Biochemist: The target is acyl carrier protein from Bacillota, which ferries acyl groups during biosynthesis.

Target: MDKLLEILQEVNETVDYTKEEHLIDKGILDSLAILALVTEIENEFDIEISPINLVPANFNSMESLMAMINQIKEEQ

Starting nanobody: QVQLVESGGGLVQAGGSLRLSCAASGSISGDYAMGWYRQAPGKQRDFLAVISSDGRTIYADSVKGRFTISRDNAKNTAYLQMNSLKVEDTAVYYCAALKAGPVFDLYWGQGTQVTVSS

In silico complex, binder last:
């Protein structure tokens, strides 16, 4: 969780990721942010994010991102 | 269909400069963000820089001040200007493009080799 927060803050430090639940829906994370985030998350958590996981539902909150990360790690 | 073709790689001496280009198919609109990544042998792919359609940029800390991303929307092309190159910059450099939407459209290029000699 703390590592995910650091990555998110590198992209946009003005957001309270502990409370925001509509990162994609509100346009807070746009195409620029997502492109930066995907590889940094893959490297930090040693996972491969497949195209099926590249959906707004997985990126709308820090909790949904962490849940996606944990599920991928369990499947590897 | 979006297709990405990288060019401009090659052999360069340490301290030198190199400019990479990534030409996207003519179907890329102003909606796509574009970015540059690299992968050295035996390492994971590293984020370097991304640029939005309206010119906003994010850089990895490791390359700030040395690398500059830019784009020419009329040509559907992104560029990576690499200055003060070091041997550790040796890698295959990849272009990517992403459009957020109901699903995320993410595309990768095939890569171009950059080799920095001492």
């Amino acid at each position: 969780m703390d590592k995910l927060l650091e990555i998110l803050q590198e992209v946009n430090e003005t957001v309270d990721y502990t409370k925001e639940e509509h990162l994609i829906d509100k346009g807070i994370l746009d195409s620029l942010a997502i492109l930066a985030l995907v590889t940094e998350i893959e490297n930090e958590f040693d996972i491969e994010i497949s195209p099926i996981n590249l959906v707004p539902a997985n990126f709308n909150s820090m909790e949904s991102l962490m849940a996606m990360i944990n599920q991928i790690k369990e499947e590897q | 269909q979006v297709q990405l073709v990288e060019s401009g790689g090659g052999l360069v001496q340490a301290g030198g400069s190199l400019r990479l280009s990534c030409a996207a198919s003519g179907s890329i609109s102003g909606d796509y963000a574009m970015g540059w990544y690299r992968q050295a042998p035996g390492k994971q792919r590293d984020f370097l820089a991304v640029i939005s359609s309206d010119g906003r940029t994010i850089y990895a800390d490791s390359v700030k001040g040395r690398f500059t991303i830019s784009r020419d929307n009329a040509k559907n092309t992104a560029y990576l200007q690499m200055n003060s190159l070091k041997v550790e910059d040796t890698a295959v450099y990849y272009c990517a493009a992403l459009k957020a939407g109901p699903v995320f459209d993410l595309y990768w290029g095939q890569g171009t080799q950059v080799t920095v000699s001492s």

Where is the site?

Structural biologist: It covers the target's helical stretch from Ser31 to Asn43 and nearby residues, including Asp30, Leu54 and Phe59. Numbering runs sequentially along each chain, without an antibody scheme. All structures and binding effects here are computed, not measured.

Biochemist: We begin with V50L and S52A in the binder's CDR2. Both original residues touch target Leu32, and Val50 also meets Leu35.

Structural biologist: The pair is predicted to be beneficial and is kept. Both retain their contacts, Leu50 adds target Ala36, and binder Tyr37 shifts its hydrogen bond from the target's Leu35 backbone to Thr39. Greasier side chains plausibly suit this nonpolar patch.

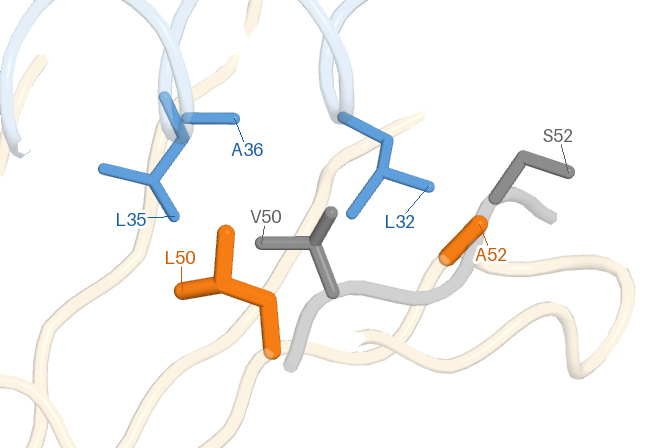
V50L and S52A beside target Leu32, Leu35 and Ala36, with old side chains gray, new ones orange and target residues blue. Throughout, dashed lines are the polar contacts of just the one model drawn; the text goes by what most predictions agree on, which may be fewer bonds.

Biochemist: What about L50V, G101D and L106P? Leu50 covers that patch, while in CDR3, Gly101 grazes target Pro56 and Leu106 rests on target Leu54.

Structural biologist: Strongly unfavorable in the computation, with no reliable pose. Proline could distort the loop, but the edits cannot be separated.

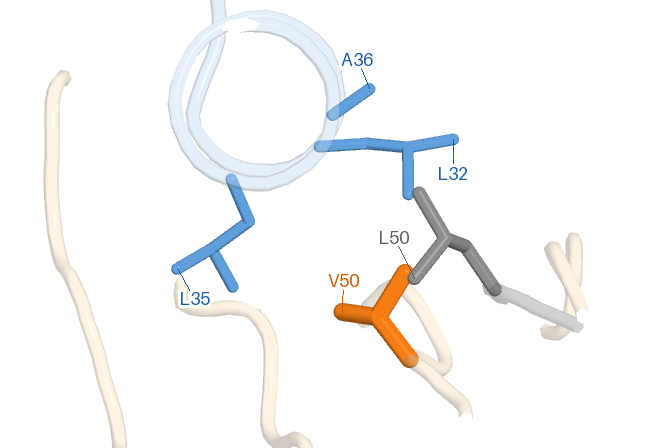
L50V with target Leu32, Leu35 and Ala36.

Biochemist: In R56H, the outgoing CDR2 arginine forms a salt bridge with target Asp30 and lies against Leu32.

Structural biologist: It is predicted to be deleterious, and the binder's placement becomes uncertain. Shorter and mostly uncharged, histidine probably cannot sustain the bridge.

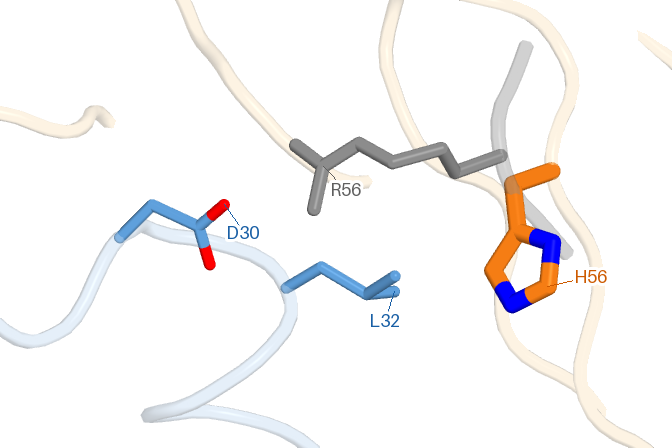
R56H with target Asp30 and Leu32.

Biochemist: And K99R with F104Y, in CDR3? Lys99 brushes target Ser31. Phe104 contacts the target's Ile24, Ile34, Leu54, Val55, Pro56 and Phe59, and hydrogen-bonds to Leu54, backbone to backbone.

Structural biologist: Together they are computed to be unfavorable. Arg99 makes no lasting contact, and Tyr104 loses Val55, Pro56 and the backbone bond, although binder Asp31 gains a hydrogen bond to target Ser31. A hydroxyl may sit poorly in this hydrophobic pocket.

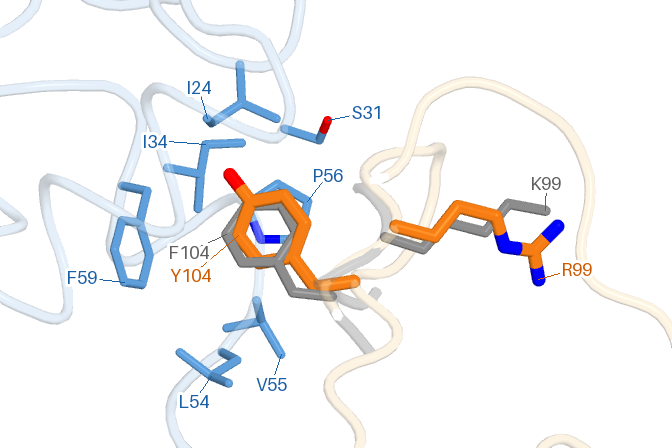
F104Y and K99R with target residues including Ser31, Ile34 and Leu54.

Biochemist: F104L replaces the same pocket-filling phenylalanine.

Structural biologist: This is predicted to be beneficial and joins the best design so far. Leucine keeps target Ile24, Ile34, Leu54 and Phe59, giving up the same contacts as tyrosine. Those losses explain neither outcome; perhaps a smaller nonpolar group fits more comfortably.

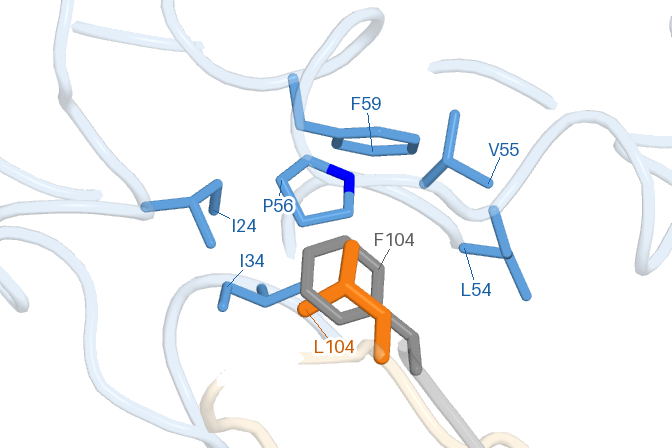
F104L with target Ile24, Ile34, Leu54 and Phe59.

Biochemist: What does A100Y do? This CDR3 alanine touches target Ser31 and hydrogen-bonds to it through its backbone.

Structural biologist: The computed effect is unfavorable. Tyrosine reaches target Ile24, Gly27 and Ile34 and bonds to Ile24's backbone, but the Ser31 hydrogen bond disappears. That bond may matter more than the added surface.

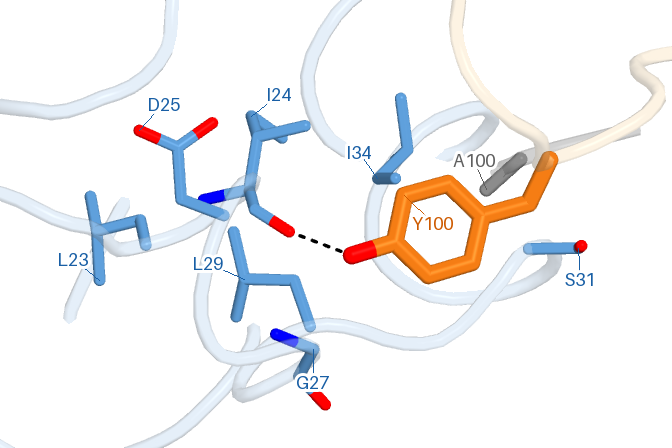
A100Y with target Ile24, Gly27, Ser31 and Ile34.

Biochemist: Next are L50R, L98I and G101V. Leu50 sits on the target's Leu32 patch, CDR3's Leu98 meets target Ser31, Ile34 and Leu35, and Gly101 skims target Ile24.

Structural biologist: They are predicted to be deleterious. Arg50 and Ile98 keep the same partners, Val101 has no steady one, and contacts elsewhere reshuffle, with binder Arg56 leaving target Leu32. Charge on a greasy patch is one possible cost.

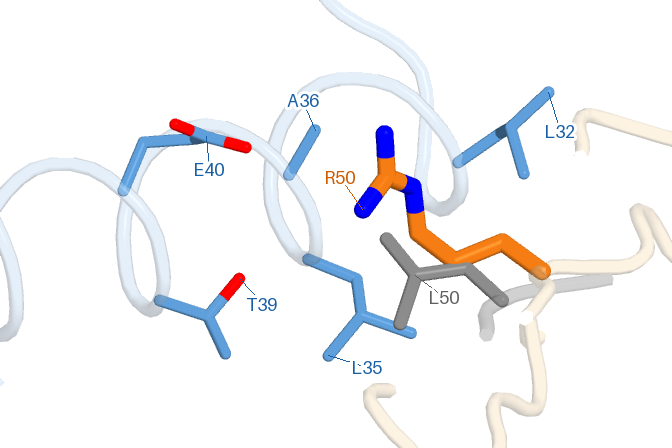
L50R with target Leu32, Leu35 and Ala36.

Biochemist: How about K99R, P102D and V103R in CDR3? Lys99 just reaches target Ser31, Pro102 grazes target Pro56, and Val103 has no steady partner.

Structural biologist: The trio is computed to be favorable and carries forward. The new residues are equally peripheral, so contacts do not explain the gain.

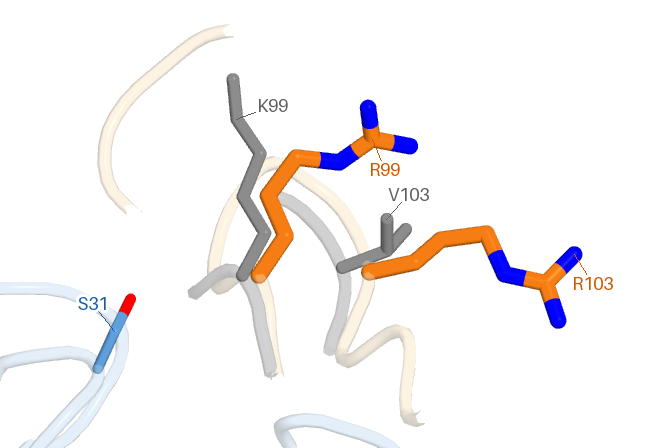
K99R and V103R with target Ser31.

Biochemist: Now D31S, L98S and L104F. CDR1's Asp31 hydrogen-bonds to target Ser31 through backbone and side chain. Leu98 lies on target Ser31, Ile34 and Leu35, and Leu104 on Ile34, Leu54 and Phe59.

Structural biologist: Markedly deleterious, by prediction, and no dependable pose emerges. Serine at 98 removes hydrophobic bulk, though any of the three could contribute.

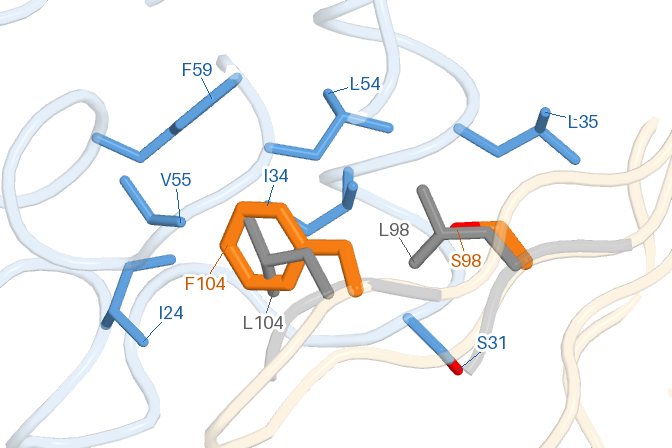
L104F and L98S with target Ser31, Ile34, Leu35 and Leu54.

Biochemist: R56F and L104T replace the arginine paired with target Asp30 and the pocket leucine.

Structural biologist: These are computed to be very unfavorable, leaving the pose unresolved. Phenylalanine cannot form a salt bridge, and threonine is probably too small and polar for the pocket.

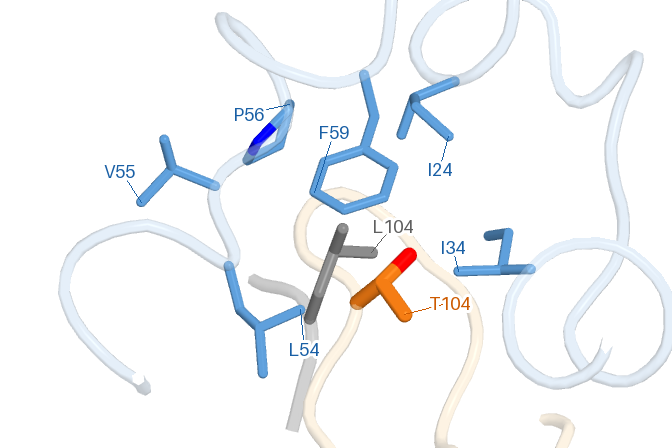
L104T, overlaid on the earlier design's pose, with target Ile34, Leu54 and Phe59.

Biochemist: What of L50V alone, given Leu50's contacts with target Leu32, Leu35 and Ala36?

Structural biologist: It is predicted to be strongly deleterious. Valine misses Ala36, binder Tyr37 returns to target Leu35, and binder Phe47 leaves target Thr39. Leucine's extra reach seems to seat the neighboring framework, suggesting it mattered in the first round.

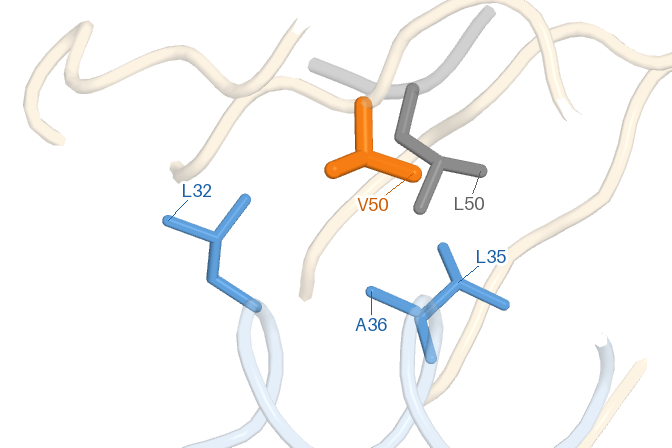
L50V with target Leu32, Leu35 and Ala36.

Biochemist: Consider M34F, G35N and L106F. The binder's Met34 and Gly35 scarcely touch target Leu35, while Leu106 leans on target Leu54.

Structural biologist: The computed result is highly unfavorable, without a trustworthy pose. All three add bulk, which might crowd the interface or the nanobody's core.

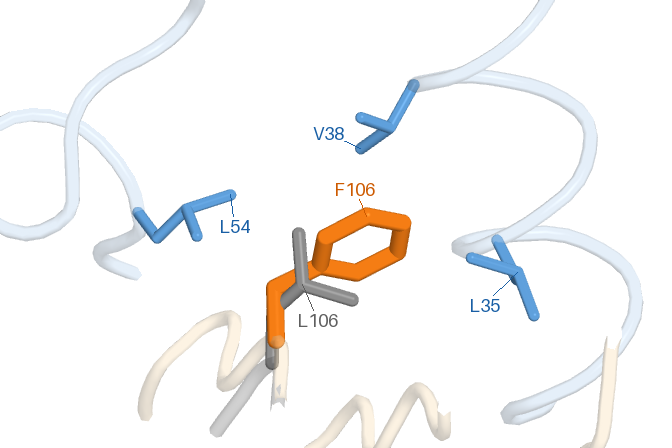
L106F, overlaid on the earlier design's pose, with target Leu35, Val38 and Leu54.

Biochemist: And L98G, D102N and L104A? The two leucines flank target Ile34, and Asp102 brushes target Pro56.

Structural biologist: Prediction rates them severely deleterious, with no convincing placement. Trimming both leucines likely strips away much of CDR3's hydrophobic grip.

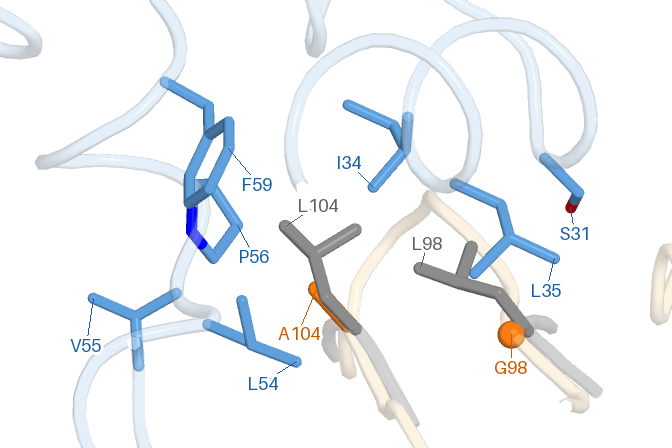
L104A and L98G with target Ile34, Leu35, Leu54 and Phe59.

Biochemist: With M34I, A52G and R56L, the outgoing Met34 grazes target Leu35, Ala52 and Arg56 touch target Leu32, and Arg56 pairs with target Asp30.

Structural biologist: This round is computed to be strongly unfavorable, and the binder shifts. Its Ile34 has no steady contact, Gly52 hardly reaches Leu32, and Leu56 keeps Leu32 without the salt bridge. Losing that charge is again a plausible cause.

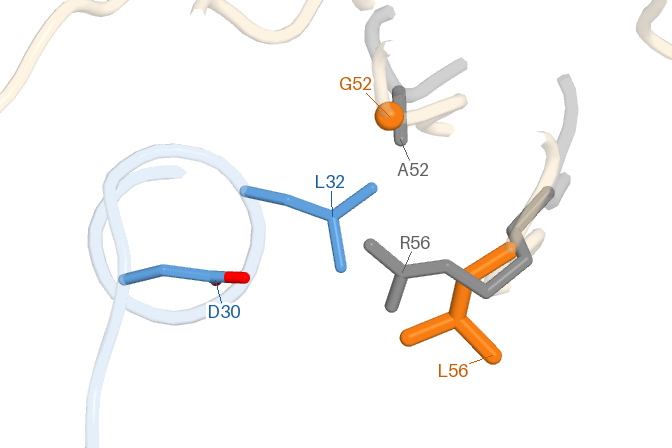
R56L and A52G with target Asp30 and Leu32.

Biochemist: Then D31N, L50M and L104H. Asp31 bonds to target Ser31, Leu50 covers the target's Leu32 patch, and Leu104 occupies the pocket.

Structural biologist: A large deleterious effect is predicted. Asn31 retains only its backbone bond, Met50 keeps the same partners, and His104 adds target Ile24, Val55 and a backbone bond to Leu54. The lost hydrogen bond or a buried polar ring could outweigh those additions.

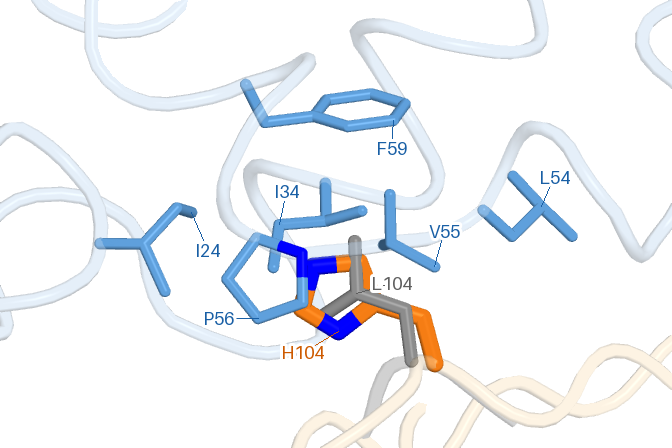
L104H with target Ile24, Ile34, Leu54, Val55 and Phe59.

Biochemist: How does L98V fare, replacing the leucine against target Ser31, Ile34 and Leu35?

Structural biologist: It is computed to be sharply unfavorable. Valine no longer reaches Ser31, and binder Asp31 and Ala100 both lose their backbone bonds to it. Leucine's length and shape apparently help position both loops.

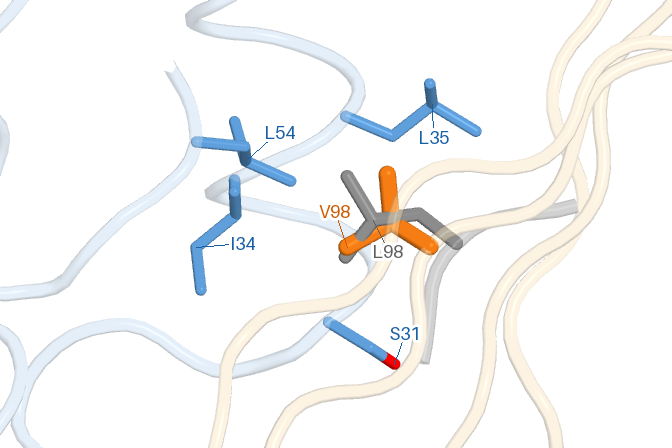
L98V with target Ser31, Ile34 and Leu35.

Biochemist: What about D31E, A33Q and D102G? Asp31 bonds to target Ser31, CDR1's Ala33 nestles against target Ser31, Leu32 and Leu35, and Asp102 skims target Pro56.

Structural biologist: They are predicted to be heavily deleterious, and no clear pose forms. Longer CDR1 side chains may not fit so near the helix.

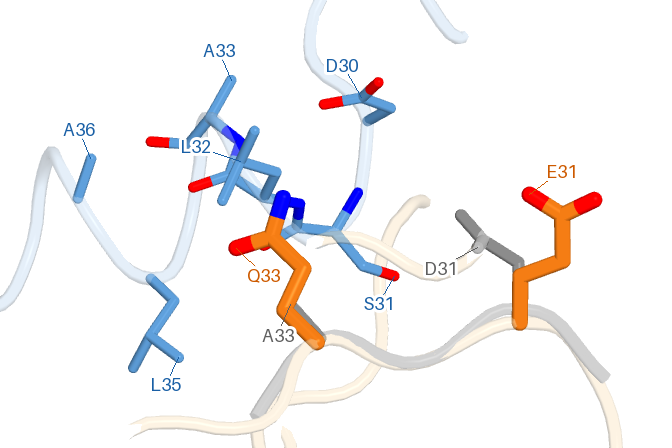
A33Q and D31E, overlaid on the earlier design's pose, with target Ser31, Leu32 and Leu35.

Biochemist: D102K reverses the charge of that aspartate at the edge of target Pro56.

Structural biologist: It is predicted to be neutral and is not adopted. Lysine is just as marginal a contact, so charge here seems to matter little.

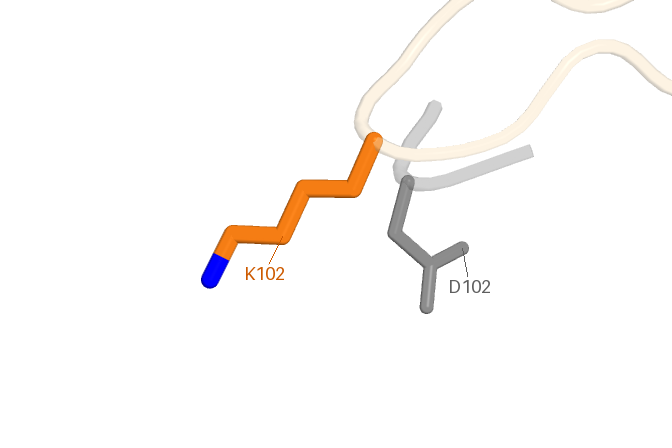
D102K, with no target residue near enough to draw.

Biochemist: Which design is best overall?

Structural biologist: The one carrying V50L, S52A, K99R, P102D, V103R and F104L. It is predicted to bind far better than the start, with a confidently modelled interface.

Final design: QVQLVESGGGLVQAGGSLRLSCAASGSISGDYAMGWYRQAPGKQRDFLALIASDGRTIYADSVKGRFTISRDNAKNTAYLQMNSLKVEDTAVYYCAALRAGDRLDLYWGQGTQVTVSS

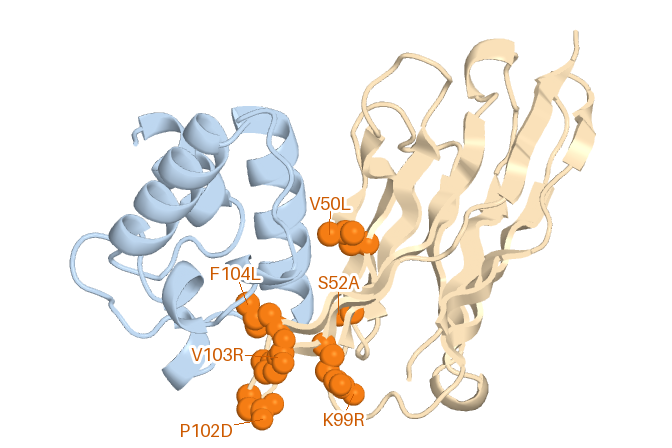
The whole final complex, target pale blue and binder pale orange, with changed side chains as orange spheres.

Biochemist: So what does this target want?

Structural biologist: The predictions favor well-fitted leucines: binder position 50 over target Leu32, Leu35 and Ala36, position 98 against Ser31, Ile34 and Leu35, and position 104 among Ile34, Leu54 and Phe59. Around these, they favor binder Arg56 pairing with target Asp30, and binder Asp31 and a small Ala100 hydrogen-bonding to target Ser31. Binder position 102 tolerates either charge. They disfavor valine at 50 or 98, a bulky ring at 100, loss of the salt bridge and, on evidence from combined edits only, polar groups on the hydrophobic patches.